Biochemist: The target is a metalloregulator, an ArsR/SmtB family transcription factor from Actinomycetota. The binder is a 91-residue helical miniprotein. Here are the two chains.
Target: MRAISHRARRRILLLADRDAIAAGELSEALGLANATTSEHLKVLRKCGLVTLQRDGTWRRYRTDRARLRTLERWLGGVVGSLGDHPAQEQR
Starting binder: QEEEEIYKQIKEFYKKHGKKNPNIKIFFDSISNPEEQKLFIILPNVFPIPPRLMKAFVLAYYGKRSKKYKVPKSVKKSLKKILKKIKKLLQ

Structure prediction before any mutation:
């Protein structure tokens, strides 16, 4: 169940990456109830991976690509340091 | 405003997990860089990270800063898998 929620949030990040997208369009693309999609967007906004753009009464969501790149670089540094030391493989 | 929300999420994460996992408490108490704290709590919102992998994440982080910590191969493999998924989101 949690893996399904994480997968749905990853799909939102892909769908909202190029252009801002409305929550209703996300619900249709994901096959999810509107309330479920809104909860995913709330989680993603709170952790800063998605930003809200307003166009009049319309609410559109966009993936924060810069924050994803920062996460990639940080984790890449952590993983890279693990691969260079033989003693790090003993436990 | 977003930074205040992220700090609240960090505090909630510490409160929820730190009391049951003393290593997480020590880890969060030792983080001086708020951006690293934000990155650490973002991952569970997008990837399934069980408590055992969370502990391994802490050890991997300290392994980069201390040669006394050793990280199991299974943790390294899991971290590489997460990194690959982040890279896929950015393609």
């Amino acid at each position: 169940m949690r893996a399904i929620s994480h997968r749905a949030r990853r799909r939102i990040l892909l769908l909202a990456d190029r252009d801002a997208i409305a929550a209703g369009e996300l619900s249709e693309a994901l096959g999810l109830a509107n309330a479920t999609t809104s909860e995913h967007l709330k989680v993603l906004r709170k952790c800063g991976l998605v930003t809200l753009q307003r166009d009049g009464t319309w609410r559109r969501y966009r993936t924060d690509r810069a924050r994803l790149r920062t996460l990639e670089r940080w984790l890449g540094g952590v993983v890279g340091s693990l691969g260079d030391h033989p003693a790090q493989e003993q436990r | 405003q977003e930074e205040e929300e992220i700090y609240k999420q960090i505090k909630e994460f510490y409160k929820k997990h730190g009391k049951k996992n003393p290593n997480i408490k020590i880890f969060f108490d030792s983080i001086s860089n708020p951006e690293e704290q934000k990155l650490f709590i973002i991952l569970p919102n997008v990837f399934p990270i069980p408590p055992r992998l969370m502990k391994a994440f802490v050890l991997a982080y300290y392994g980069k800063r201390s040669k006394k910590y050793k990280v199991p191969k299974s943790v390294k493999k899991s971290l590489k898998k997460i990194l690959k998924k982040i890279k896929k989101l950015l393609q």
How does the starting design sit?

Structural biologist: Everything here is computed, not measured: both the structures and the verdicts on binding come from a model's scoring of the interface. In the modelled complex, the binder's helices 3 and 5 do most of the work. On helix 3, Leu39 and Phe40 lie against the target's Trp74, Ile42 meets the target's Leu49 and Arg67, and Val46 touches the target's Arg10 while its backbone hydrogen-bonds to that residue. On helix 5, Leu83, Ile86, Leu89 and Leu90 cover a largely greasy strip that includes the target's Leu68, Leu71 and Leu75.

Biochemist: Take Leu79 on helix 5, which lightly contacts the target's Leu75, Val79 and Leu82. Tell me what Leu79Asp does to affinity for the target.

Structural biologist: Lowers it, by a large predicted margin, so the starting design stands. The model gives no trustworthy placement for this mutant, so its new contacts can't be read. A likely reason is that a negative charge suits those three greasy neighbors poorly.

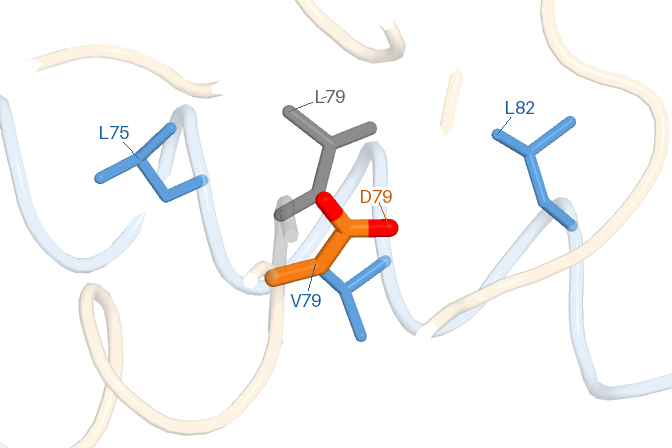
Close-up of Leu79Asp, with the old side chain gray, the new one orange and the target's Leu75, Val79 and Leu82 blue. Dashes in these pictures mark polar contacts in a single prediction; the text counts only contacts that most of the models share.

Biochemist: Next, a pair on helix 3: Ile42Thr/Val46Leu. Is the binding of the binder to the target lower or higher?

Structural biologist: Higher, by prediction, and this mutant becomes the running best. Leu46 keeps Val46's contact and backbone hydrogen bond with the target's Arg10, and also reaches the target's Leu13 and Leu49. Thr42 gives up Arg67 but touches Cys47 and still meets Leu49. The longer greasy side chain at 46 may help, but the pair was modelled together, so neither replacement earns the credit alone.

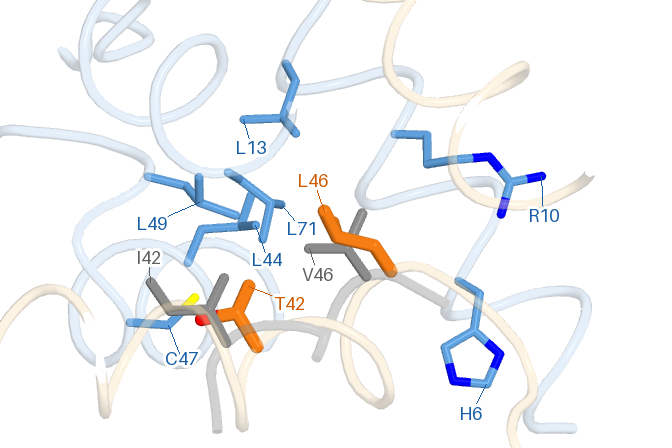
Close-up of Ile42Thr and Val46Leu, with the target's Arg10, Leu13, Cys47 and Leu49 among the residues drawn.

Biochemist: Now probe that new leucine. Predict the consequence of Leu46Asn for target engagement.

Structural biologist: Probably much weaker engagement; Leu46 stays. The binder shifts in the model, and Asn46 is left with only a faint touch on the target's Cys47. The contacts with Arg10, Leu13 and Leu49 are gone, as is the backbone hydrogen bond. I infer that a polar amide is a poor substitute for a greasy side chain here.

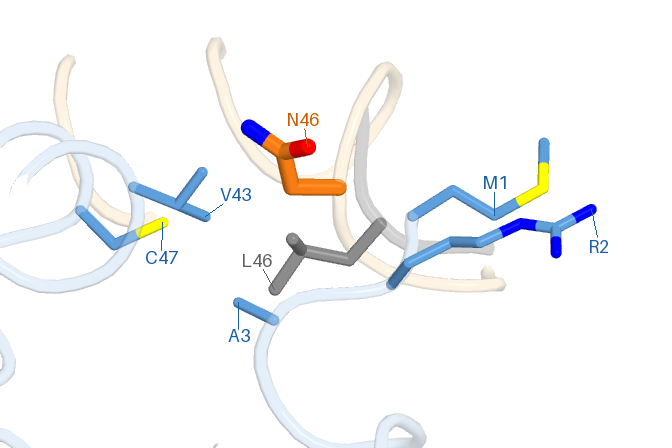
Close-up of Leu46Asn, the old binder laid onto the new pose, with the target's Arg2, Val43 and Cys47 among the residues drawn.

Biochemist: Glu35, also on helix 3, forms a salt bridge with the target's Arg67. Is the Glu35Asp variant a stronger binder than the running best?

Structural biologist: No, it is predicted to be about equivalent, and it isn't carried forward. Asp35 keeps the charge on a shorter side chain and has no steady contact with the target. Losing the salt bridge costs little here, which suggests it contributes little.

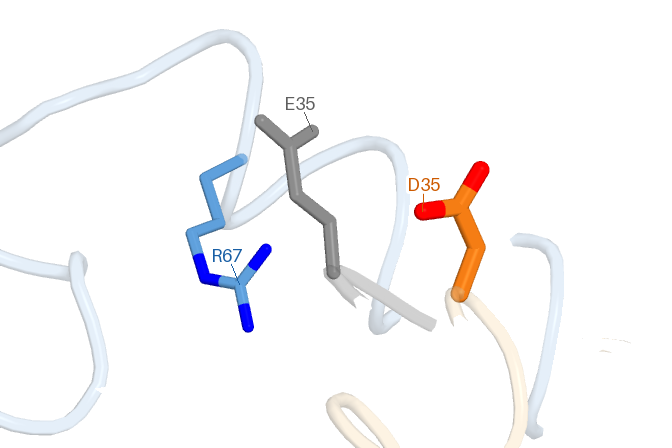
Close-up of Glu35Asp, with the target's Arg67.

Biochemist: Back to 46, with its neighbor in the loop that follows: Leu46Ala/Phe47Asp. Can this be regarded as beneficial for engagement of the target?

Structural biologist: No, it is detrimental, and heavily so in the prediction. The running best is unchanged. Ala46 only grazes the target's Val43 and Lys46, while Asp47 loses Phe47's contact with the target's Arg10 and lies just within reach of Arg2. The binder shifts again. Both replacements remove greasy bulk, a plausible cause, though their shares can't be separated.

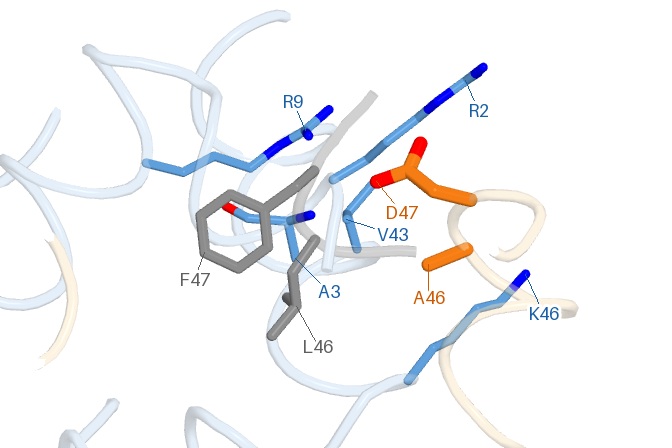
Close-up of Leu46Ala and Phe47Asp, the old binder laid onto the new pose, with the target's Arg2, Arg9, Val43 and Lys46 among the residues drawn.

Biochemist: Leu43 on helix 3 rests on the target's Leu71. Is the Leu43Trp/Leu79Ile variant a stronger binder?

Structural biologist: No, it's a much weaker binder by prediction, and it is dropped. Trp43 moves onto the target's Trp74 and Leu75, and Ile79 onto Val78, so both side chains do find greasy partners. But the binder shifts, and the backbone hydrogen bonds from its Pro44 and Asn45 to the target's His6 and Arg9 disappear. Tryptophan's bulk may force that shift; the pair doesn't prove it.

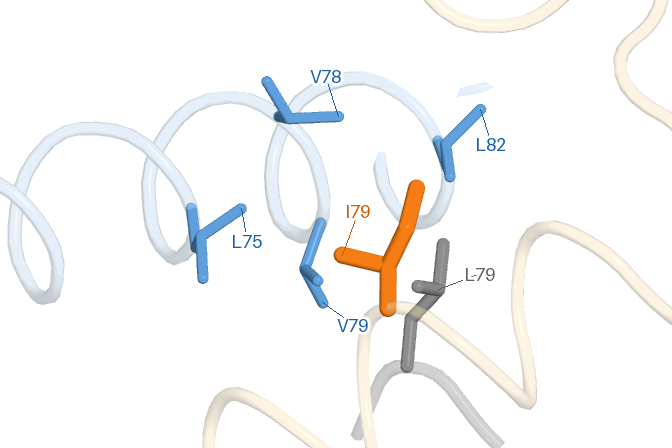
Close-up of Leu79Ile, with the target's Leu75, Val78, Val79 and Leu82.

Biochemist: Leu39 sits on the target's Thr70 and Leu71. Tell me what Leu39Asn does to affinity for the target.

Structural biologist: Raises it, according to the model, and Asn39 joins the running best. Its side chain hydrogen-bonds to the target's Arg67 while still touching Leu71, and it now touches Trp74 too. A polar side chain probably suits this spot because Arg67 offers it a partner.

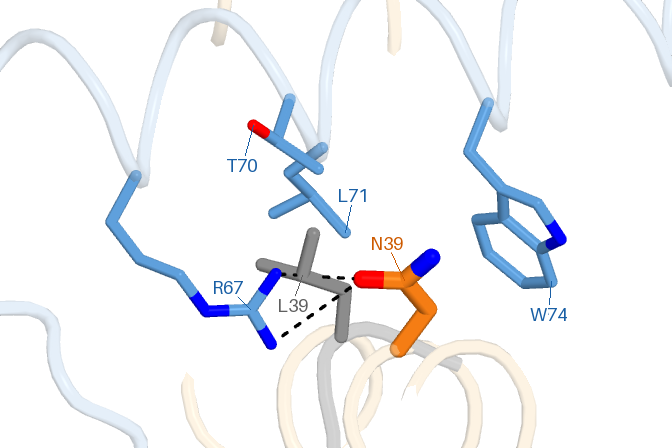
Close-up of Leu39Asn, with the target's Arg67, Thr70, Leu71 and Trp74.

Biochemist: Next door, Lys38 touches the target's Cys47 but lies near the like-charged Arg67. Is binding lower or higher after Lys38His/Leu90Ile?

Structural biologist: Neither; the prediction is essentially the same, and the pair is set aside. His38 exchanges the like-charge proximity for a hydrogen bond to Arg67. Ile90, on helix 5, keeps all of Leu90's contacts, including the backbone hydrogen bond to the target's Arg65. The contacts don't explain why His38 brings no gain here.

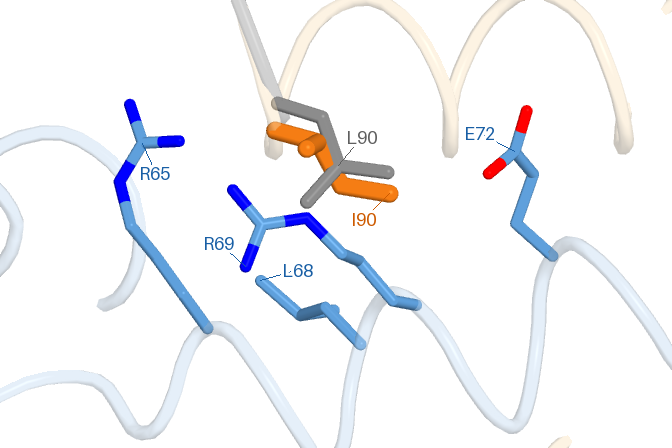
Close-up of Leu90Ile, with the target's Arg65, Leu68, Arg69 and Glu72.

Biochemist: Predict the consequence of Leu46Tyr/Lys76Glu for target engagement.

Structural biologist: Probably far weaker engagement, so neither replacement is kept. The model places the binder differently, and Tyr46 has no steady contact with the target. On helix 5, Glu76 still touches the target's Leu82 but sits near Asp84, a like charge. Either change could hurt, and this mutant can't apportion the loss.

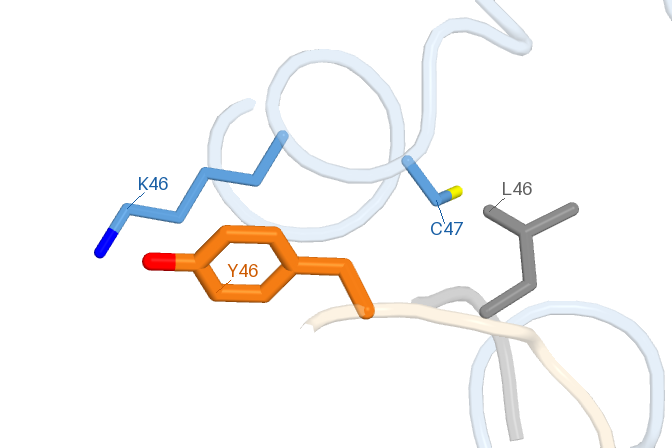
Close-up of Leu46Tyr, the old binder laid onto the new pose, with the target's Lys46 and Cys47.

Biochemist: Is the Pro44Tyr/Lys87Arg variant a stronger binder than the running best?

Structural biologist: Yes, stronger by prediction, and it takes over as the running best. Tyr44, on helix 3, keeps the backbone hydrogen bond to the target's His6. Arg87, on helix 5, still lies along the target's Glu72 and now forms a salt bridge with it. That opposite-charge pairing is a reasonable explanation, but Tyr44 may contribute as well.

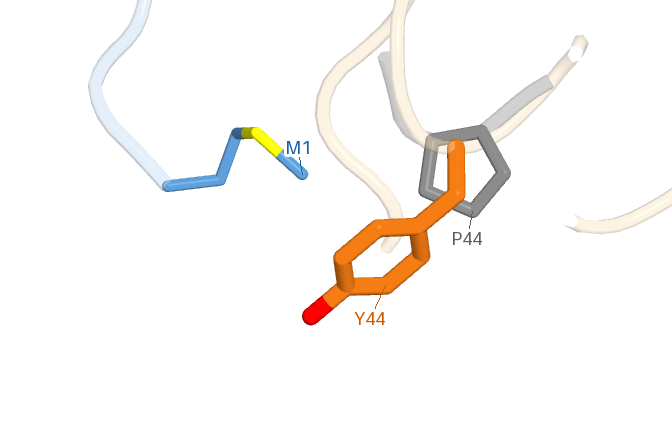
Close-up of Pro44Tyr, with the target's Met1.

Biochemist: Can Pro72Phe/Leu90Ile be regarded as beneficial for engagement of the target?

Structural biologist: No, it is inconsequential in the prediction, and the running best stays put. Phe72, in the loop before helix 5, settles against the target's His85, which Pro72 only brushed. Ile90 again reproduces Leu90's contacts. The added aromatic contact seems to be worth little.

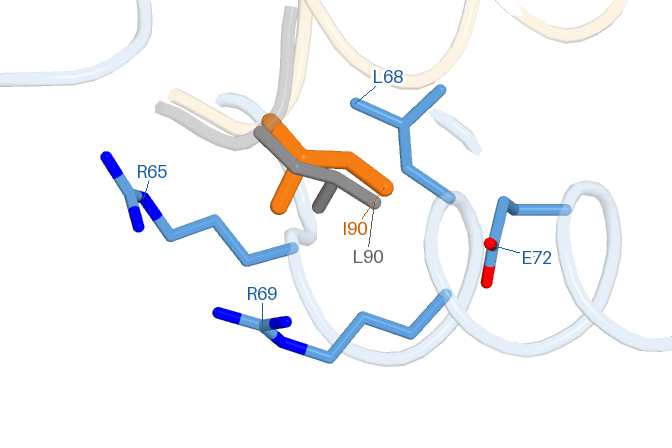
Close-up of Leu90Ile in the Pro72Phe/Leu90Ile mutant, with the target's Arg65, Leu68, Arg69 and Glu72.

Biochemist: On helix 1, the side chain of Gln9 hydrogen-bonds to the backbone of the target's Lys46. Is the Gln9Phe variant a stronger binder?

Structural biologist: No, it is expected to bind about as well, and Gln9 is retained. Phe9 loses the hydrogen bond but lies against the target's Lys46 and Cys47. One kind of contact appears to make up for the other.

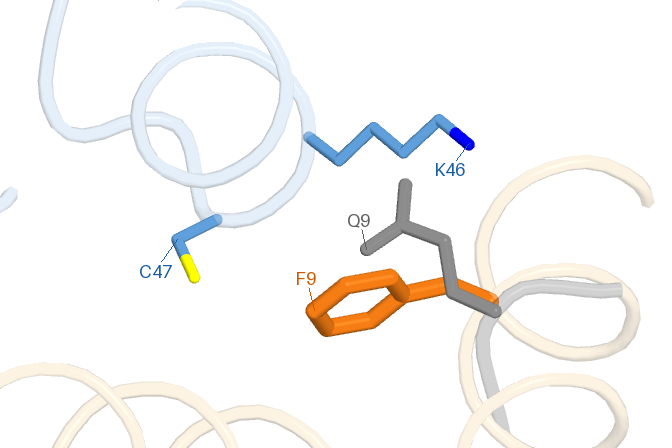
Close-up of Gln9Phe, with the target's Lys46 and Cys47.

Biochemist: Tell me what Glu36His/Phe57Tyr does to affinity for the target.

Structural biologist: Lowers it, in a plain predicted loss, so both original residues remain. His36, on helix 3, gains a firmer contact with the target's Trp74. Tyr57, on helix 4, keeps Trp74 and Val78 but loses Leu75. The binder's Tyr61 also loses its hydrogen bond to Trp74. Tyrosine's added polar group may fit this greasy patch less well, though the pair leaves that open.

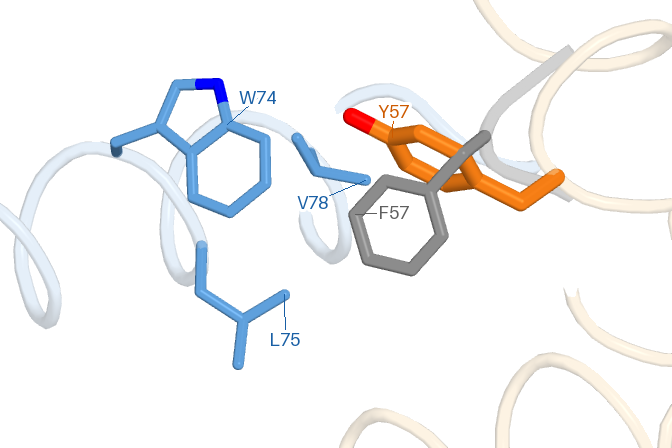
Close-up of Phe57Tyr, with the target's Trp74, Leu75 and Val78.

Biochemist: One more at 46, this time alone: Leu46Lys. Is binding lower or higher?

Structural biologist: Lower, and by a wide margin in the prediction; Leu46 holds its place. Lys46 has no steady contact with the target, and the binder shifts. A positive charge is a likely misfit where leucine met Leu13, Leu49 and the already positive Arg10.

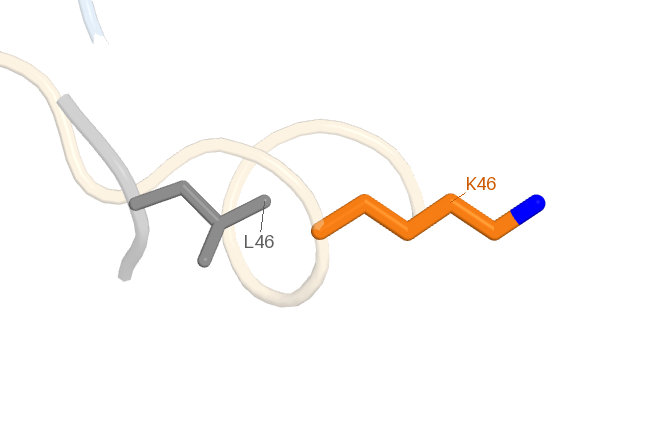
Close-up of Leu46Lys, the old binder laid onto the new pose, with no target residue close enough to be drawn.

Biochemist: Now Lys38His without a partner. Predict the consequence for target engagement.

Structural biologist: Probably stronger engagement, and His38 enters the running best. Its side chain hydrogen-bonds to the target's Arg67 and to the backbone of Lys46, and it still touches Cys47. The Lys46 bond was absent when His38 came with Ile90, before Tyr44 and Arg87 were in place. That may explain the different result, but it isn't proven.

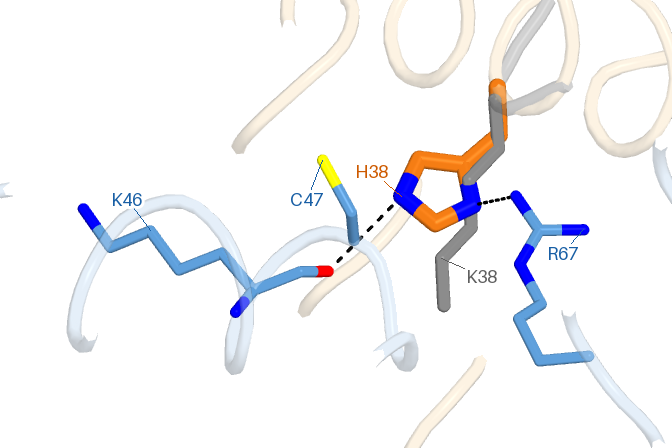
Close-up of Lys38His, with the target's Lys46, Cys47 and Arg67.

Biochemist: Last, Val71 in the loop before helix 5. Is the Val71Ala variant a stronger binder than the running best?

Structural biologist: No, equivalent by prediction, so Val71 stays. Ala71 still touches the target's Leu82, so the smaller side chain apparently suffices.

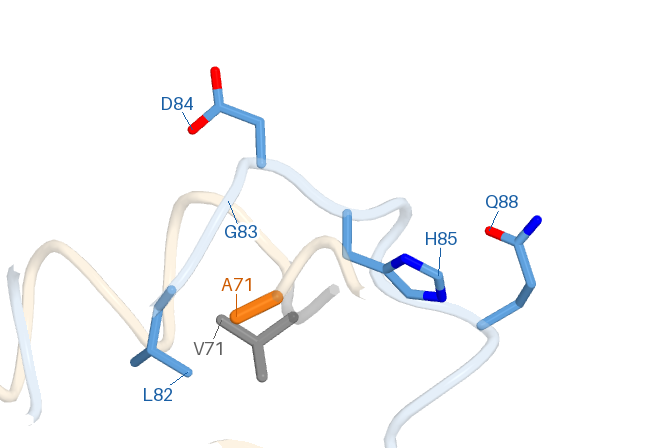
Close-up of Val71Ala, with the target's Leu82, Gly83, Asp84, His85 and Gln88 drawn.

Biochemist: So which design finishes as the overall best?

Structural biologist: The one carrying His38, Asn39, Thr42, Tyr44, Leu46 and Arg87. It is predicted to bind far better than the starting design, with a confidently modelled interface.
Final binder: QEEEEIYKQIKEFYKKHGKKNPNIKIFFDSISNPEEQHNFITLYNLFPIPPRLMKAFVLAYYGKRSKKYKVPKSVKKSLKKILKKIRKLLQ

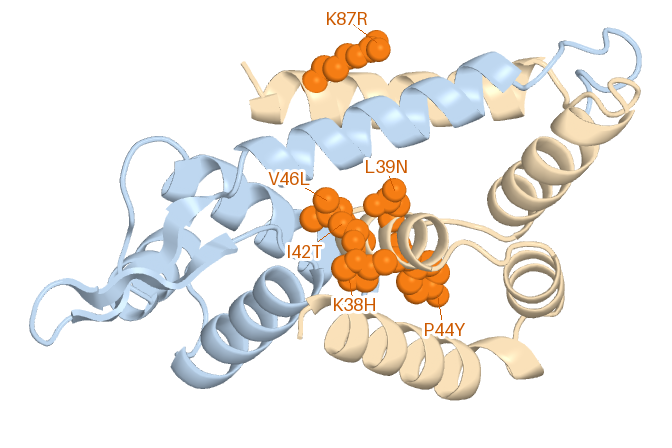
The whole final complex, target pale blue and binder pale orange, with the side chains that differ from the start as orange spheres.

Biochemist: What does this target want from a binder?

Structural biologist: The predictions favor leucine at 46 above all, set among the target's Arg10, Leu13 and Leu49. Asparagine and lysine each fail badly there on their own, and alanine and tyrosine fail in pairs. Near the target's Arg67, they favor polar side chains that can hydrogen-bond: asparagine at 39 and, in the final setting, histidine at 38. At 87, arginine suits the target's Glu72, though its gain is shared with Tyr44.

Keep position 79 greasy and avoid aspartate there. Be wary of the Leu43Trp/Leu79Ile and Glu36His/Phe57Tyr pairs, whose culprits remain unresolved. Positions 9, 35 and 71 tolerated the single changes tried, and 90 accepted isoleucine within pairs, so the predictions give little reason to start there.